The target is a glutaredoxin domain-containing protein from Actinomycetota.

Target sequence: MAARSDVSQDVATDNQLIMYSTPWCGYCRRLKSQMDRAGIPYTEIDITDDPESTAFVESVNGGNQTVPTVRLPDGRALTNPTLPQLTAALAATS

Starting nanobody, numbered sequentially along the chain: EVQLVESGGGVVQPGGSLRLSCVASRITIIGDIMAWYRQTPGNQRDWLATIADNGYTKYADSVKGRFTVSRDNAKNTVYLQMNSLRPEDTALYYCRDTFRGYWGQGTLVTVSS

Co-folded model of the target and the binder:
Amino acid sequence: MAARSDVSQDVATDNQLIMYSTPWCGYCRRLKSQMDRAGIPYTEIDITDDPESTAFVESVNGGNQTVPTVRLPDGRALTNPTLPQLTAALAATS
Amino acid sequence: EVQLVESGGGVVQPGGSLRLSCVASRITIIGDIMAWYRQTPGNQRDWLATIADNGYTKYADSVKGRFTVSRDNAKNTVYLQMNSLRPEDTALYYCRDTFRGYWGQGTLVTVSS
Repeated sequence: MAARSDVSQDVATDNQLIMYSTPWCGYCRRLKSQMDRAGIPYTEIDITDDPESTAFVESVNGGNQTVPTVRLPDGRALTNPTLPQLTAALAATS
Repeated sequence: EVQLVESGGGVVQPGGSLRLSCVASRITIIGDIMAWYRQTPGNQRDWLATIADNGYTKYADSVKGRFTVSRDNAKNTVYLQMNSLRPEDTALYYCRDTFRGYWGQGTLVTVSS
């Protein structure tokens, strides 16, 4: 088995909901708060100074580092979703 | 077990070119983001380039314009074309599967006159 990185942003792509964020993103804080209250499990990745996460966010946003960007367990991405949009998309992946 | 196997490293003169390959086995690279890193002794691995499944690429400033990352999903392979090589490009070069977190074992590139 190939060795995994020991950096904290090493995320396995194994059916997790991932929210990409920055520390100063107001929309990110709001969405995170909503997910927490709704009991939706997720992993948060701060894209600041993380070129791989930044590249992913850019790839799904036409070259822009738009956050929040949410990667669904099936690999699809949502840009700045509302909570209803996110829950509808999660229901579609099951 | 999952393996990422880099190849194509070697010794080359400054200004020369090399093409690295990374073949994945027991996983598919389809739907994943793949990356290249390099490491010199005593230092952390430095990110060089990333390629998304849709072909979007991103490069570190130190290699932009000289290195080109590409992928062939049908061959489960990622490539790094390295042109205009410099002595400071001497390093172990690693392929990485970003979403699954796997690393290859590395292929050595030495640039010296």

All structures and outcomes here are computed predictions, and none has been checked by experiment.

## Trial 1: Phe99Leu

Phe99, in the binder's CDR3, packs against the target's Phe56 and Arg71, while its backbone hydrogen-bonds to that of target Thr13. Replacing it with leucine makes predicted affinity fall sharply, and the model no longer places the binder with confidence. Leucine is still hydrophobic, but it probably cannot replace a broad aromatic face lying against another ring and an arginine. The starting design remains the template, meaning the best design so far, on which each new mutation is made.

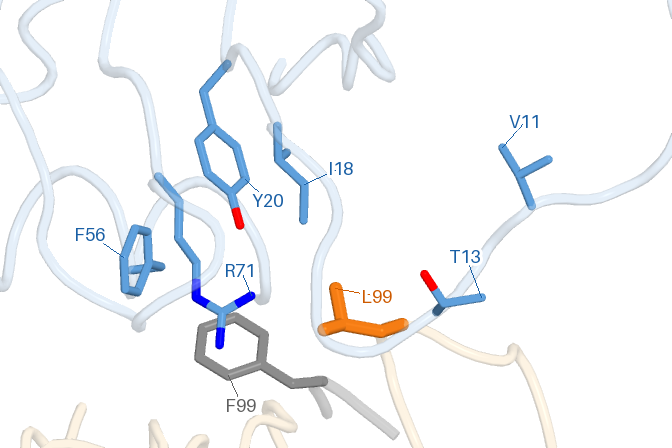
Phe99Leu near target Thr13, Phe56 and Arg71, with the old side chain in gray, the new one in orange and target residues in blue. These views use one predicted model apiece and draw its polar contacts as dashes; the discussion ignores those that don't recur across predictions.

## Trial 2: Arg96Ile

Also in CDR3, Arg96 forms salt bridges with the target's Asp10 and Glu52. The isoleucine variant is predicted to bind far more weakly and has no reliable docked position. A short, branched hydrocarbon can neither reach nor neutralize those carboxylates, so the likely cost is acidic groups left without a partner. Arg96 stays.

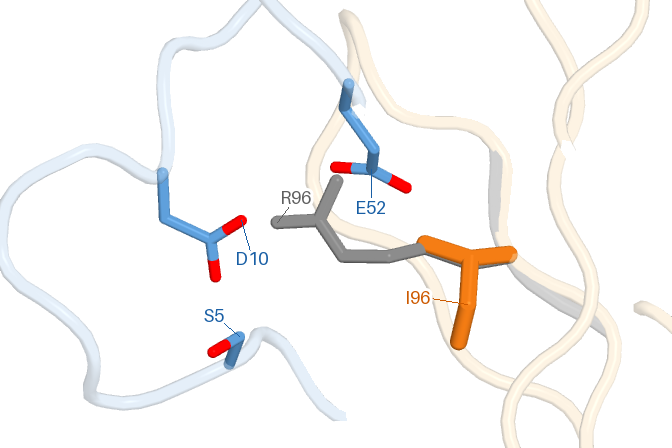
Arg96Ile laid onto the earlier design's pose, with target Ser5, Asp10 and Glu52.

## Trial 3: Thr98Ser

Thr98 of CDR3 both hydrogen-bonds to and packs against Glu52, which lies in a target helix. With serine here, predicted affinity increases. The hydrogen bond survives, while the packing contact goes away with the methyl group. Binder Ala35, Tyr37 and Arg96 also contact this glutamate in the starting design, so a smaller side chain may supply the hydroxyl with less crowding. Thr98Ser joins the template.

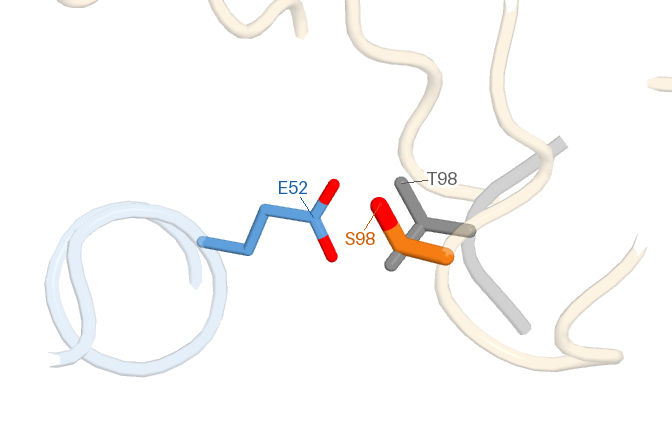
Thr98Ser beside target Glu52.

## Trial 4: Ile30Ser

Ile30 sits in the binder's CDR1 and has no consistent contact with the target. Changing it to serine is predicted to be harmful. Serine makes no consistent contact either, but a hydrogen bond from the backbone of binder Phe99 to target Thr13 disappears. The effect therefore looks indirect: the isoleucine may help hold the binding loops in shape. The template keeps Ile30.

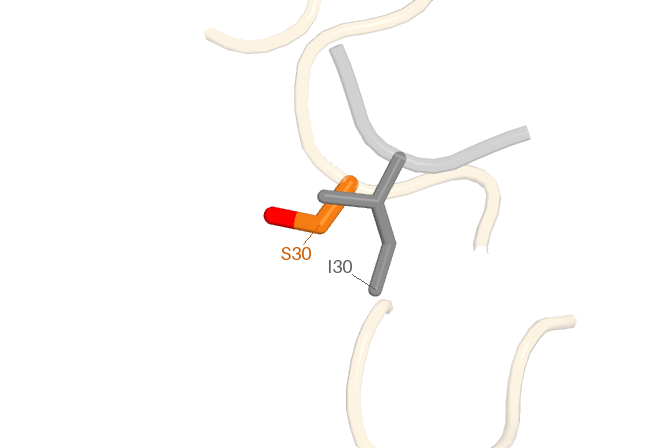
Ile30Ser, with no target residue close enough to be drawn.

## Trial 5: Asn54Glu

In CDR2, Asn54 hydrogen-bonds to the backbone of the target's Ser59. Glutamate comes out far behind in the prediction, with no dependable binding mode. An asparagine amide can donate a hydrogen bond to a backbone carbonyl, which a charged glutamate cannot do. The mutation also brings negative charge toward a helix that already carries Glu58, and either effect could account for the loss. It is not kept.

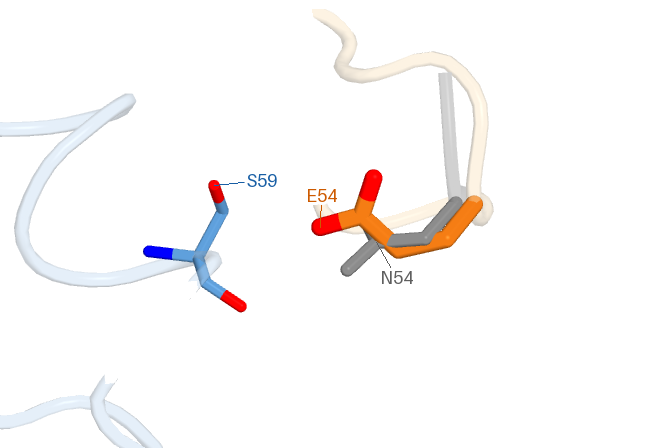
Asn54Glu laid onto the earlier design's pose, next to target Ser59.

## Trial 6: Ile33Arg

Ile33 of CDR1 packs against the target's Phe56. When it becomes arginine, predicted affinity drops steeply and the placement of the binder turns uncertain. Although the target has acidic residues nearby, this particular position faces an aromatic ring. A bulky, charged group is probably hard to accommodate in what was a hydrophobic contact. The template is unchanged.

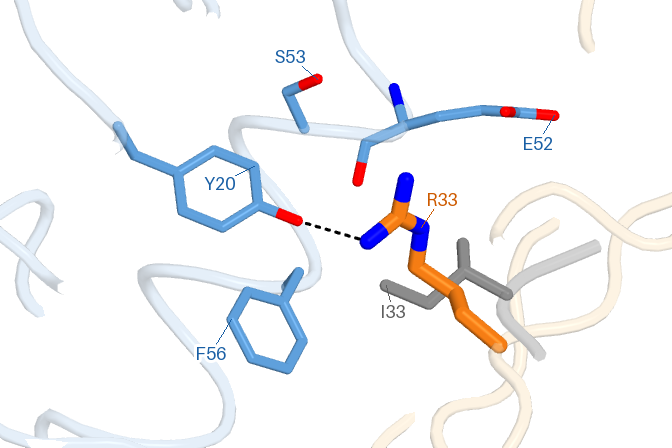
Ile33Arg with target Tyr20, Glu52, Ser53 and Phe56.

## Trial 7: Tyr56Leu

The binder's Tyr56, in CDR2, lies against Ala55, Glu58 and Ser59 of the target helix and hydrogen-bonds to Glu58. Leucine is predicted to be very harmful, and no convincing complex emerges. It has neither the flat ring nor the hydroxyl, so it presumably gives up both the broad packing and the hydrogen bond. Tyr56 is retained.

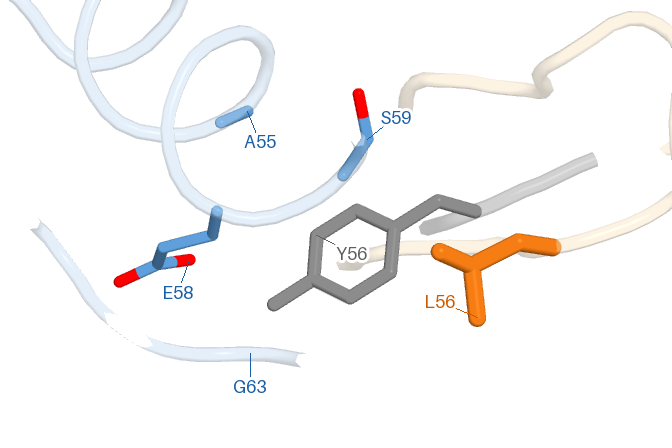
Tyr56Leu near target Ala55, Glu58 and Ser59.

## Trial 8: Tyr56Arg

This trial puts arginine in place of the same tyrosine, with its packing on the helix and its bond to target Glu58. Predicted affinity again decreases greatly, and the model cannot settle on a pose. Arginine could in principle pair with the glutamate, but binder Lys58 already does so. Together with the leucine result, this suggests that the rigid ring and its hydroxyl matter more than hydrophobicity or charge alone. The mutation is dropped.

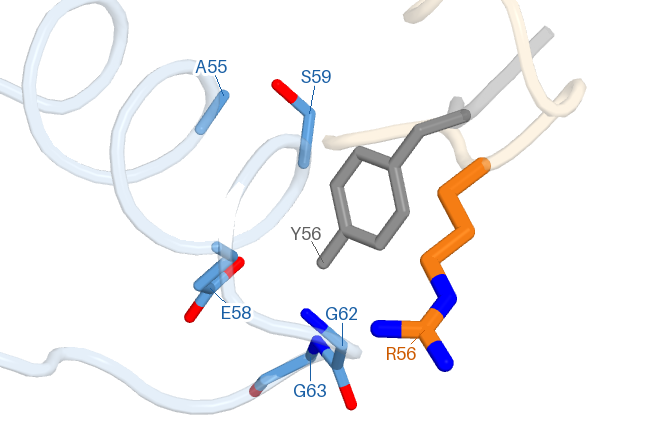
Tyr56Arg near target Ala55, Glu58, Ser59 and Gly63.

## Trial 9: Lys58Arg

Lys58, in the binder's CDR2, packs against target Ala55 and forms a salt bridge with target Glu58. The arginine variant is predicted to bind more tightly. It keeps both interactions and adds packing against target Thr54, although binder Tyr56 loses its contact with Ala55. The wide, flat guanidinium group probably covers more of the helix while preserving the charge pair. Lys58Arg is carried forward alongside Thr98Ser.

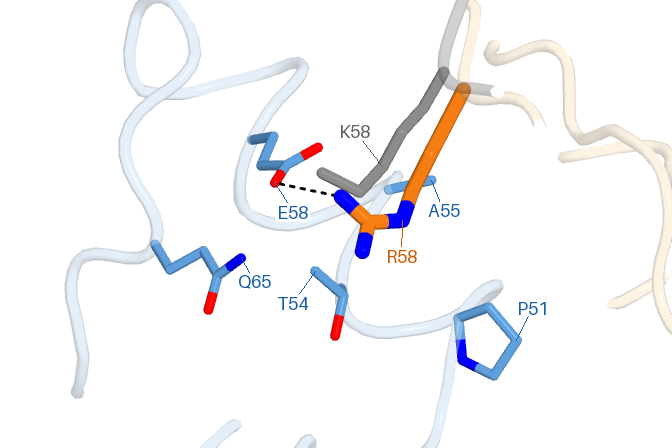
Lys58Arg with target Thr54, Ala55 and Glu58.

## Trial 10: Arg58Phe

The newly installed Arg58 touches target Thr54 and Ala55 and pairs with target Glu58. Swapping it for phenylalanine causes a large fall in predicted affinity, leaving the binder without a well-defined position. Phenylalanine offers a flat surface too, but no charge. Since lysine and arginine both support a docked complex, the salt bridge looks like the main requirement, with extra packing as a bonus. Arg58 remains in the template.

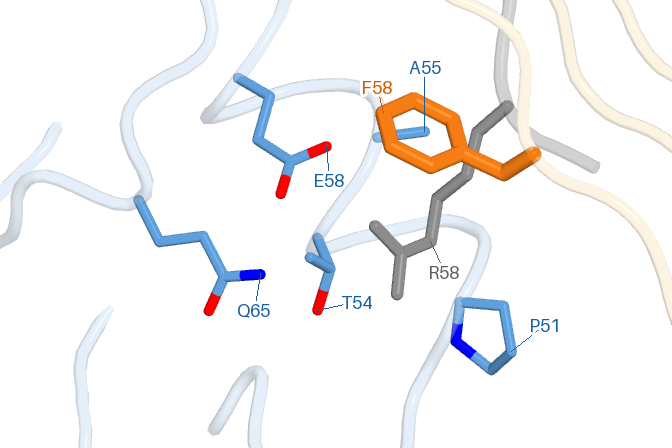
Arg58Phe with target Thr54, Ala55 and Glu58.

## Trial 11: Phe99Pro

In the current template, binder Phe99 packs against target Phe56 and Arg71, and its backbone hydrogen-bonds with the target loop at Thr13 and Asp14. With proline, the design is predicted to bind much more weakly.

The binder shifts, and Pro99 rests against target Ile18 and Arg71, without the Phe56 contact or the backbone bonds. Binder Arg100 also stops packing on Asp14. Target Arg71 gains a hydrogen bond from the backbone of binder Gly31 and a salt bridge with binder Asp32, but these evidently do not compensate. Like leucine, proline lacks the aromatic ring, and it also has no backbone NH to donate, which probably disrupts pairing with the loop. Phe99 stays.

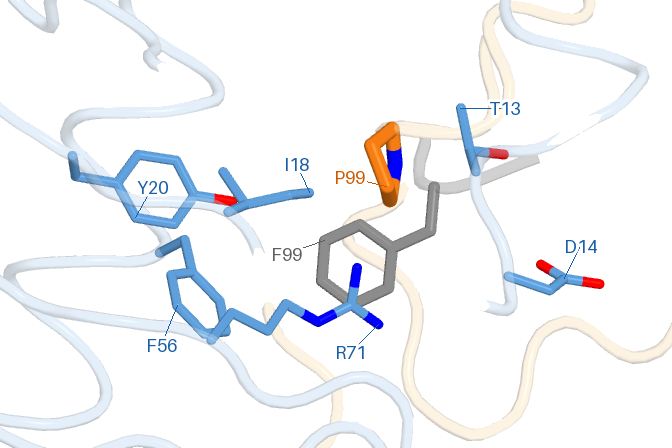
Phe99Pro among target Thr13, Asp14, Ile18, Phe56 and Arg71.

## Trial 12: Arg100Asn

Arg100, the next residue in CDR3, packs against the target's Asp14 and forms a salt bridge with it. Asparagine comes out behind in the prediction. It only grazes Asp14, and the binder moves on the target. Being shorter and neutral, it likely cannot hold this acidic loop as arginine does. The template keeps Arg100.

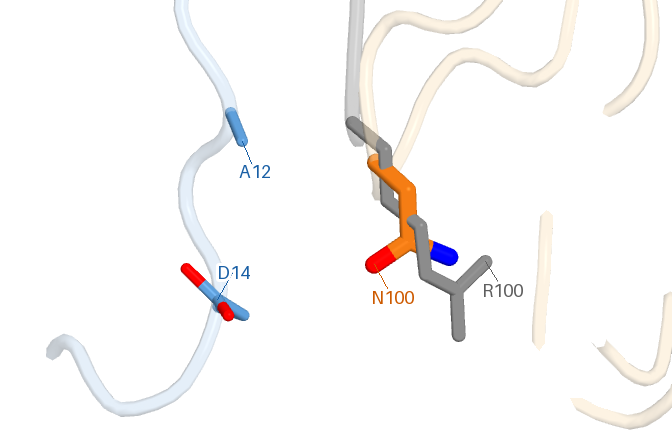
Arg100Asn near target Ala12 and Asp14.

## Trial 13: Ser98Thr

Binder Ser98 hydrogen-bonds to target Glu52, and this mutation restores the original threonine in a template that now contains Arg58. Predicted affinity falls a long way. Threonine keeps the hydrogen bond and once more packs against the glutamate, so an added contact is not necessarily a benefit. The direction agrees with trial 3 and with the idea of a crowded site, though the contacts do not explain why the loss is so large. Ser98 is retained.

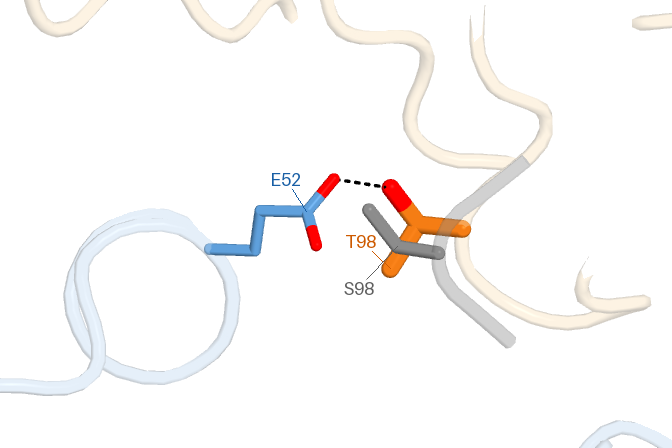
Ser98Thr beside target Glu52.

## Trial 14: Ile33Met

Here methionine replaces the CDR1 isoleucine that packs on target Phe56. Predicted affinity rises. Met33 maintains the Phe56 contact and also packs against target Glu52. Its longer, unbranched chain can plausibly bend to fit between the two while staying nonpolar. Arginine is long and flexible as well, so the contrast with trial 6 suggests that reach helps only without a bulky charged tip. Ile33Met becomes part of the template.

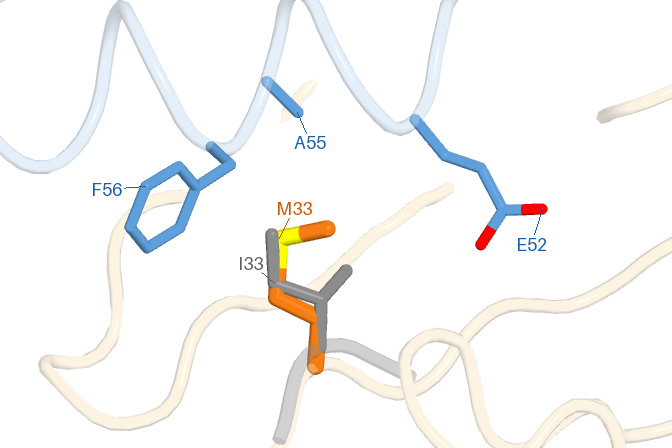
Ile33Met with target Glu52, Ala55 and Phe56.

## Trial 15: Thr50Lys

Thr50, in the binder's CDR2, packs against the target's Ala55. Lysine is predicted to be severely harmful, and the model finds no trustworthy arrangement of the two proteins. A small residue facing an alanine suggests that the surfaces come very close here. A long, charged side chain probably has no room, even with glutamates elsewhere on the helix. Thr50 stays.

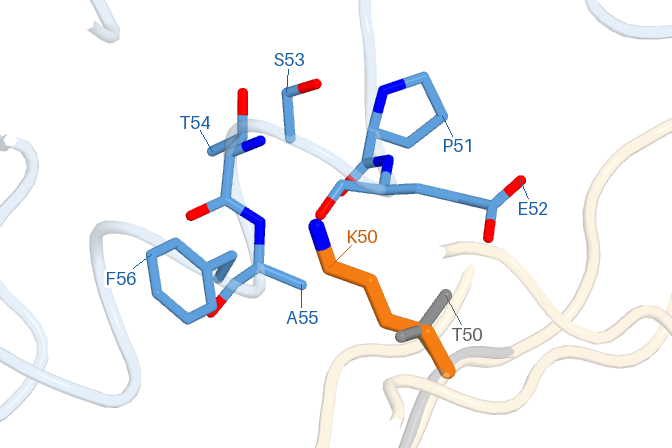
Thr50Lys laid onto the earlier design's pose, with target Pro51, Glu52, Ala55 and Phe56.

## Trial 16: Tyr102Val

Tyr102, at the end of CDR3, packs against Arg4 near the target's N-terminus. The change to valine is predicted to be harmless, leaving the design about level with the template. Valine has no lasting contact with the target, and binder Arg100 loses its packing on target Asp14. Both lost contacts therefore seem to contribute little, which suggests that Arg100 matters more for its charge. With no gain, the mutation is not adopted.

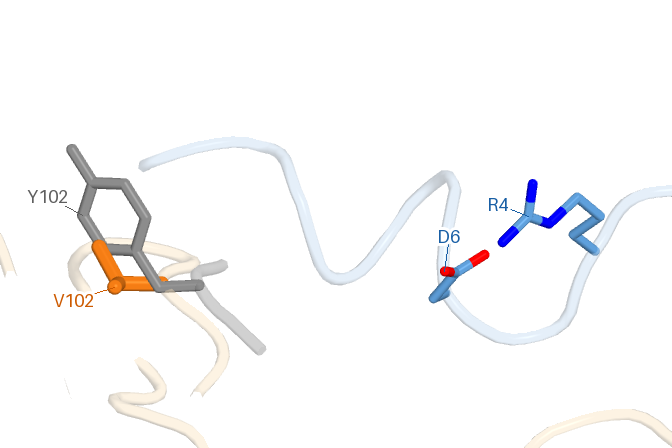
Tyr102Val near target Arg4 and Asp6.

## Trial 17: Ser98Asn

Asparagine now takes the place of the CDR3 serine that hydrogen-bonds to target Glu52. The variant comes out far behind in the prediction. Asn98 still makes a hydrogen bond to the glutamate and also packs against it, but the binder is displaced. Threonine and asparagine both add bulk and both fare worse than serine, which points to a site with room for only a very small donor. The template keeps Ser98.

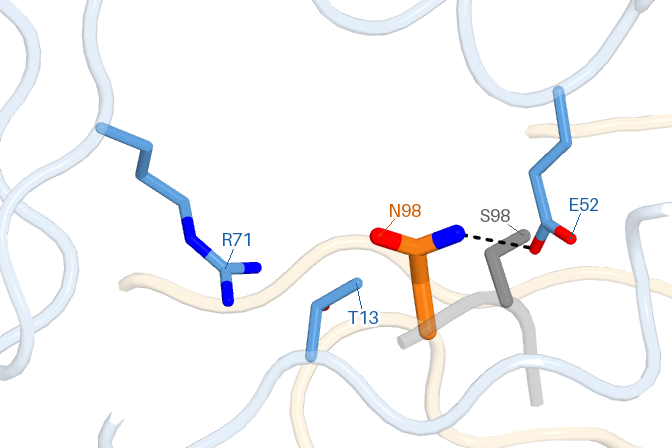
Ser98Asn with target Thr13, Glu52 and Arg71.

## Trial 18: Tyr56Gln

Binder Tyr56 now packs against target Glu58 and Ser59 and still hydrogen-bonds to Glu58. With glutamine, predicted affinity decreases sharply and the docking becomes unreliable. Glutamine can donate a hydrogen bond, but it is flexible and offers much less surface. Leucine, arginine and glutamine each mimic only part of a tyrosine, so the site seems to need the ring, perhaps together with its hydroxyl. Tyr56 remains.

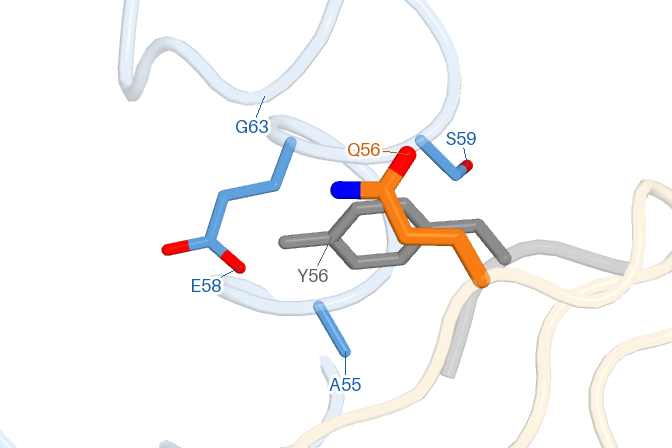
Tyr56Gln near target Ala55, Glu58 and Ser59.

## The final design and what the target wants

The best design is Ile33Met + Lys58Arg + Thr98Ser. It is predicted to bind much more tightly than the starting nanobody, and its interface is modelled with confidence.

Final sequence: EVQLVESGGGVVQPGGSLRLSCVASRITIIGDMMAWYRQTPGNQRDWLATIADNGYTRYADSVKGRFTVSRDNAKNTVYLQMNSLRPEDTALYYCRDSFRGYWGQGTLVTVSS

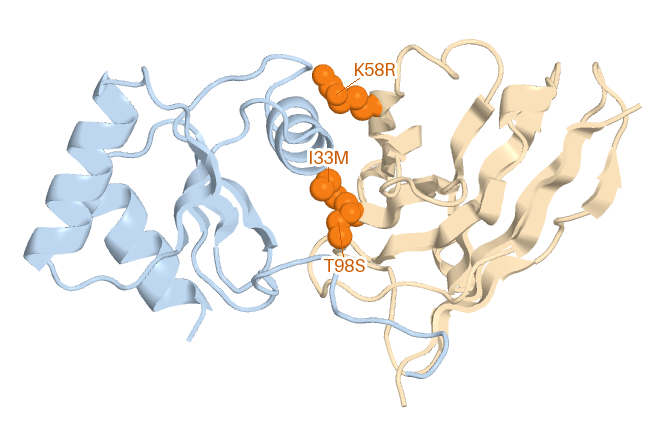
The whole final complex, with the target in pale blue, the binder in pale orange and the side chains that differ from the start as orange spheres.

The predictions favor a binder that wraps the target helix from Pro51 to Ser59 and meets its acidic residues with positive charges and hydrogen-bond donors. Around target Glu52, they favor arginine at binder position 96 and a small serine at 98. Framework Tyr37, Ala35 of CDR1 and framework Trp47 also contact this end of the helix, though no trial tests them. Around target Glu58 and Ser59, the preferred binder residues are a positive one at 58 (arginine over lysine), tyrosine at 56 and a neutral donor, asparagine, at 54.

Target Phe56 calls for nonpolar partners in these models: a flexible methionine at binder position 33 and an aromatic ring at 99, whose backbone must also be free to pair with the target's Thr13 and Asp14. Arginine at binder position 100 matches that aspartate, and a compact residue at 50 suits the close approach to target Ala55. The ring at binder position 102 appears dispensable, whereas Ile30 is worth keeping despite having no steady contact.

The predictions disfavor removing the salt bridges, replacing the rings at binder positions 56 and 99, enlarging 98, or placing a negative charge at 54. They also disfavor long positive side chains at 33 and 50, so positive charge appears useful only where it can meet a carboxylate without disturbing close packing.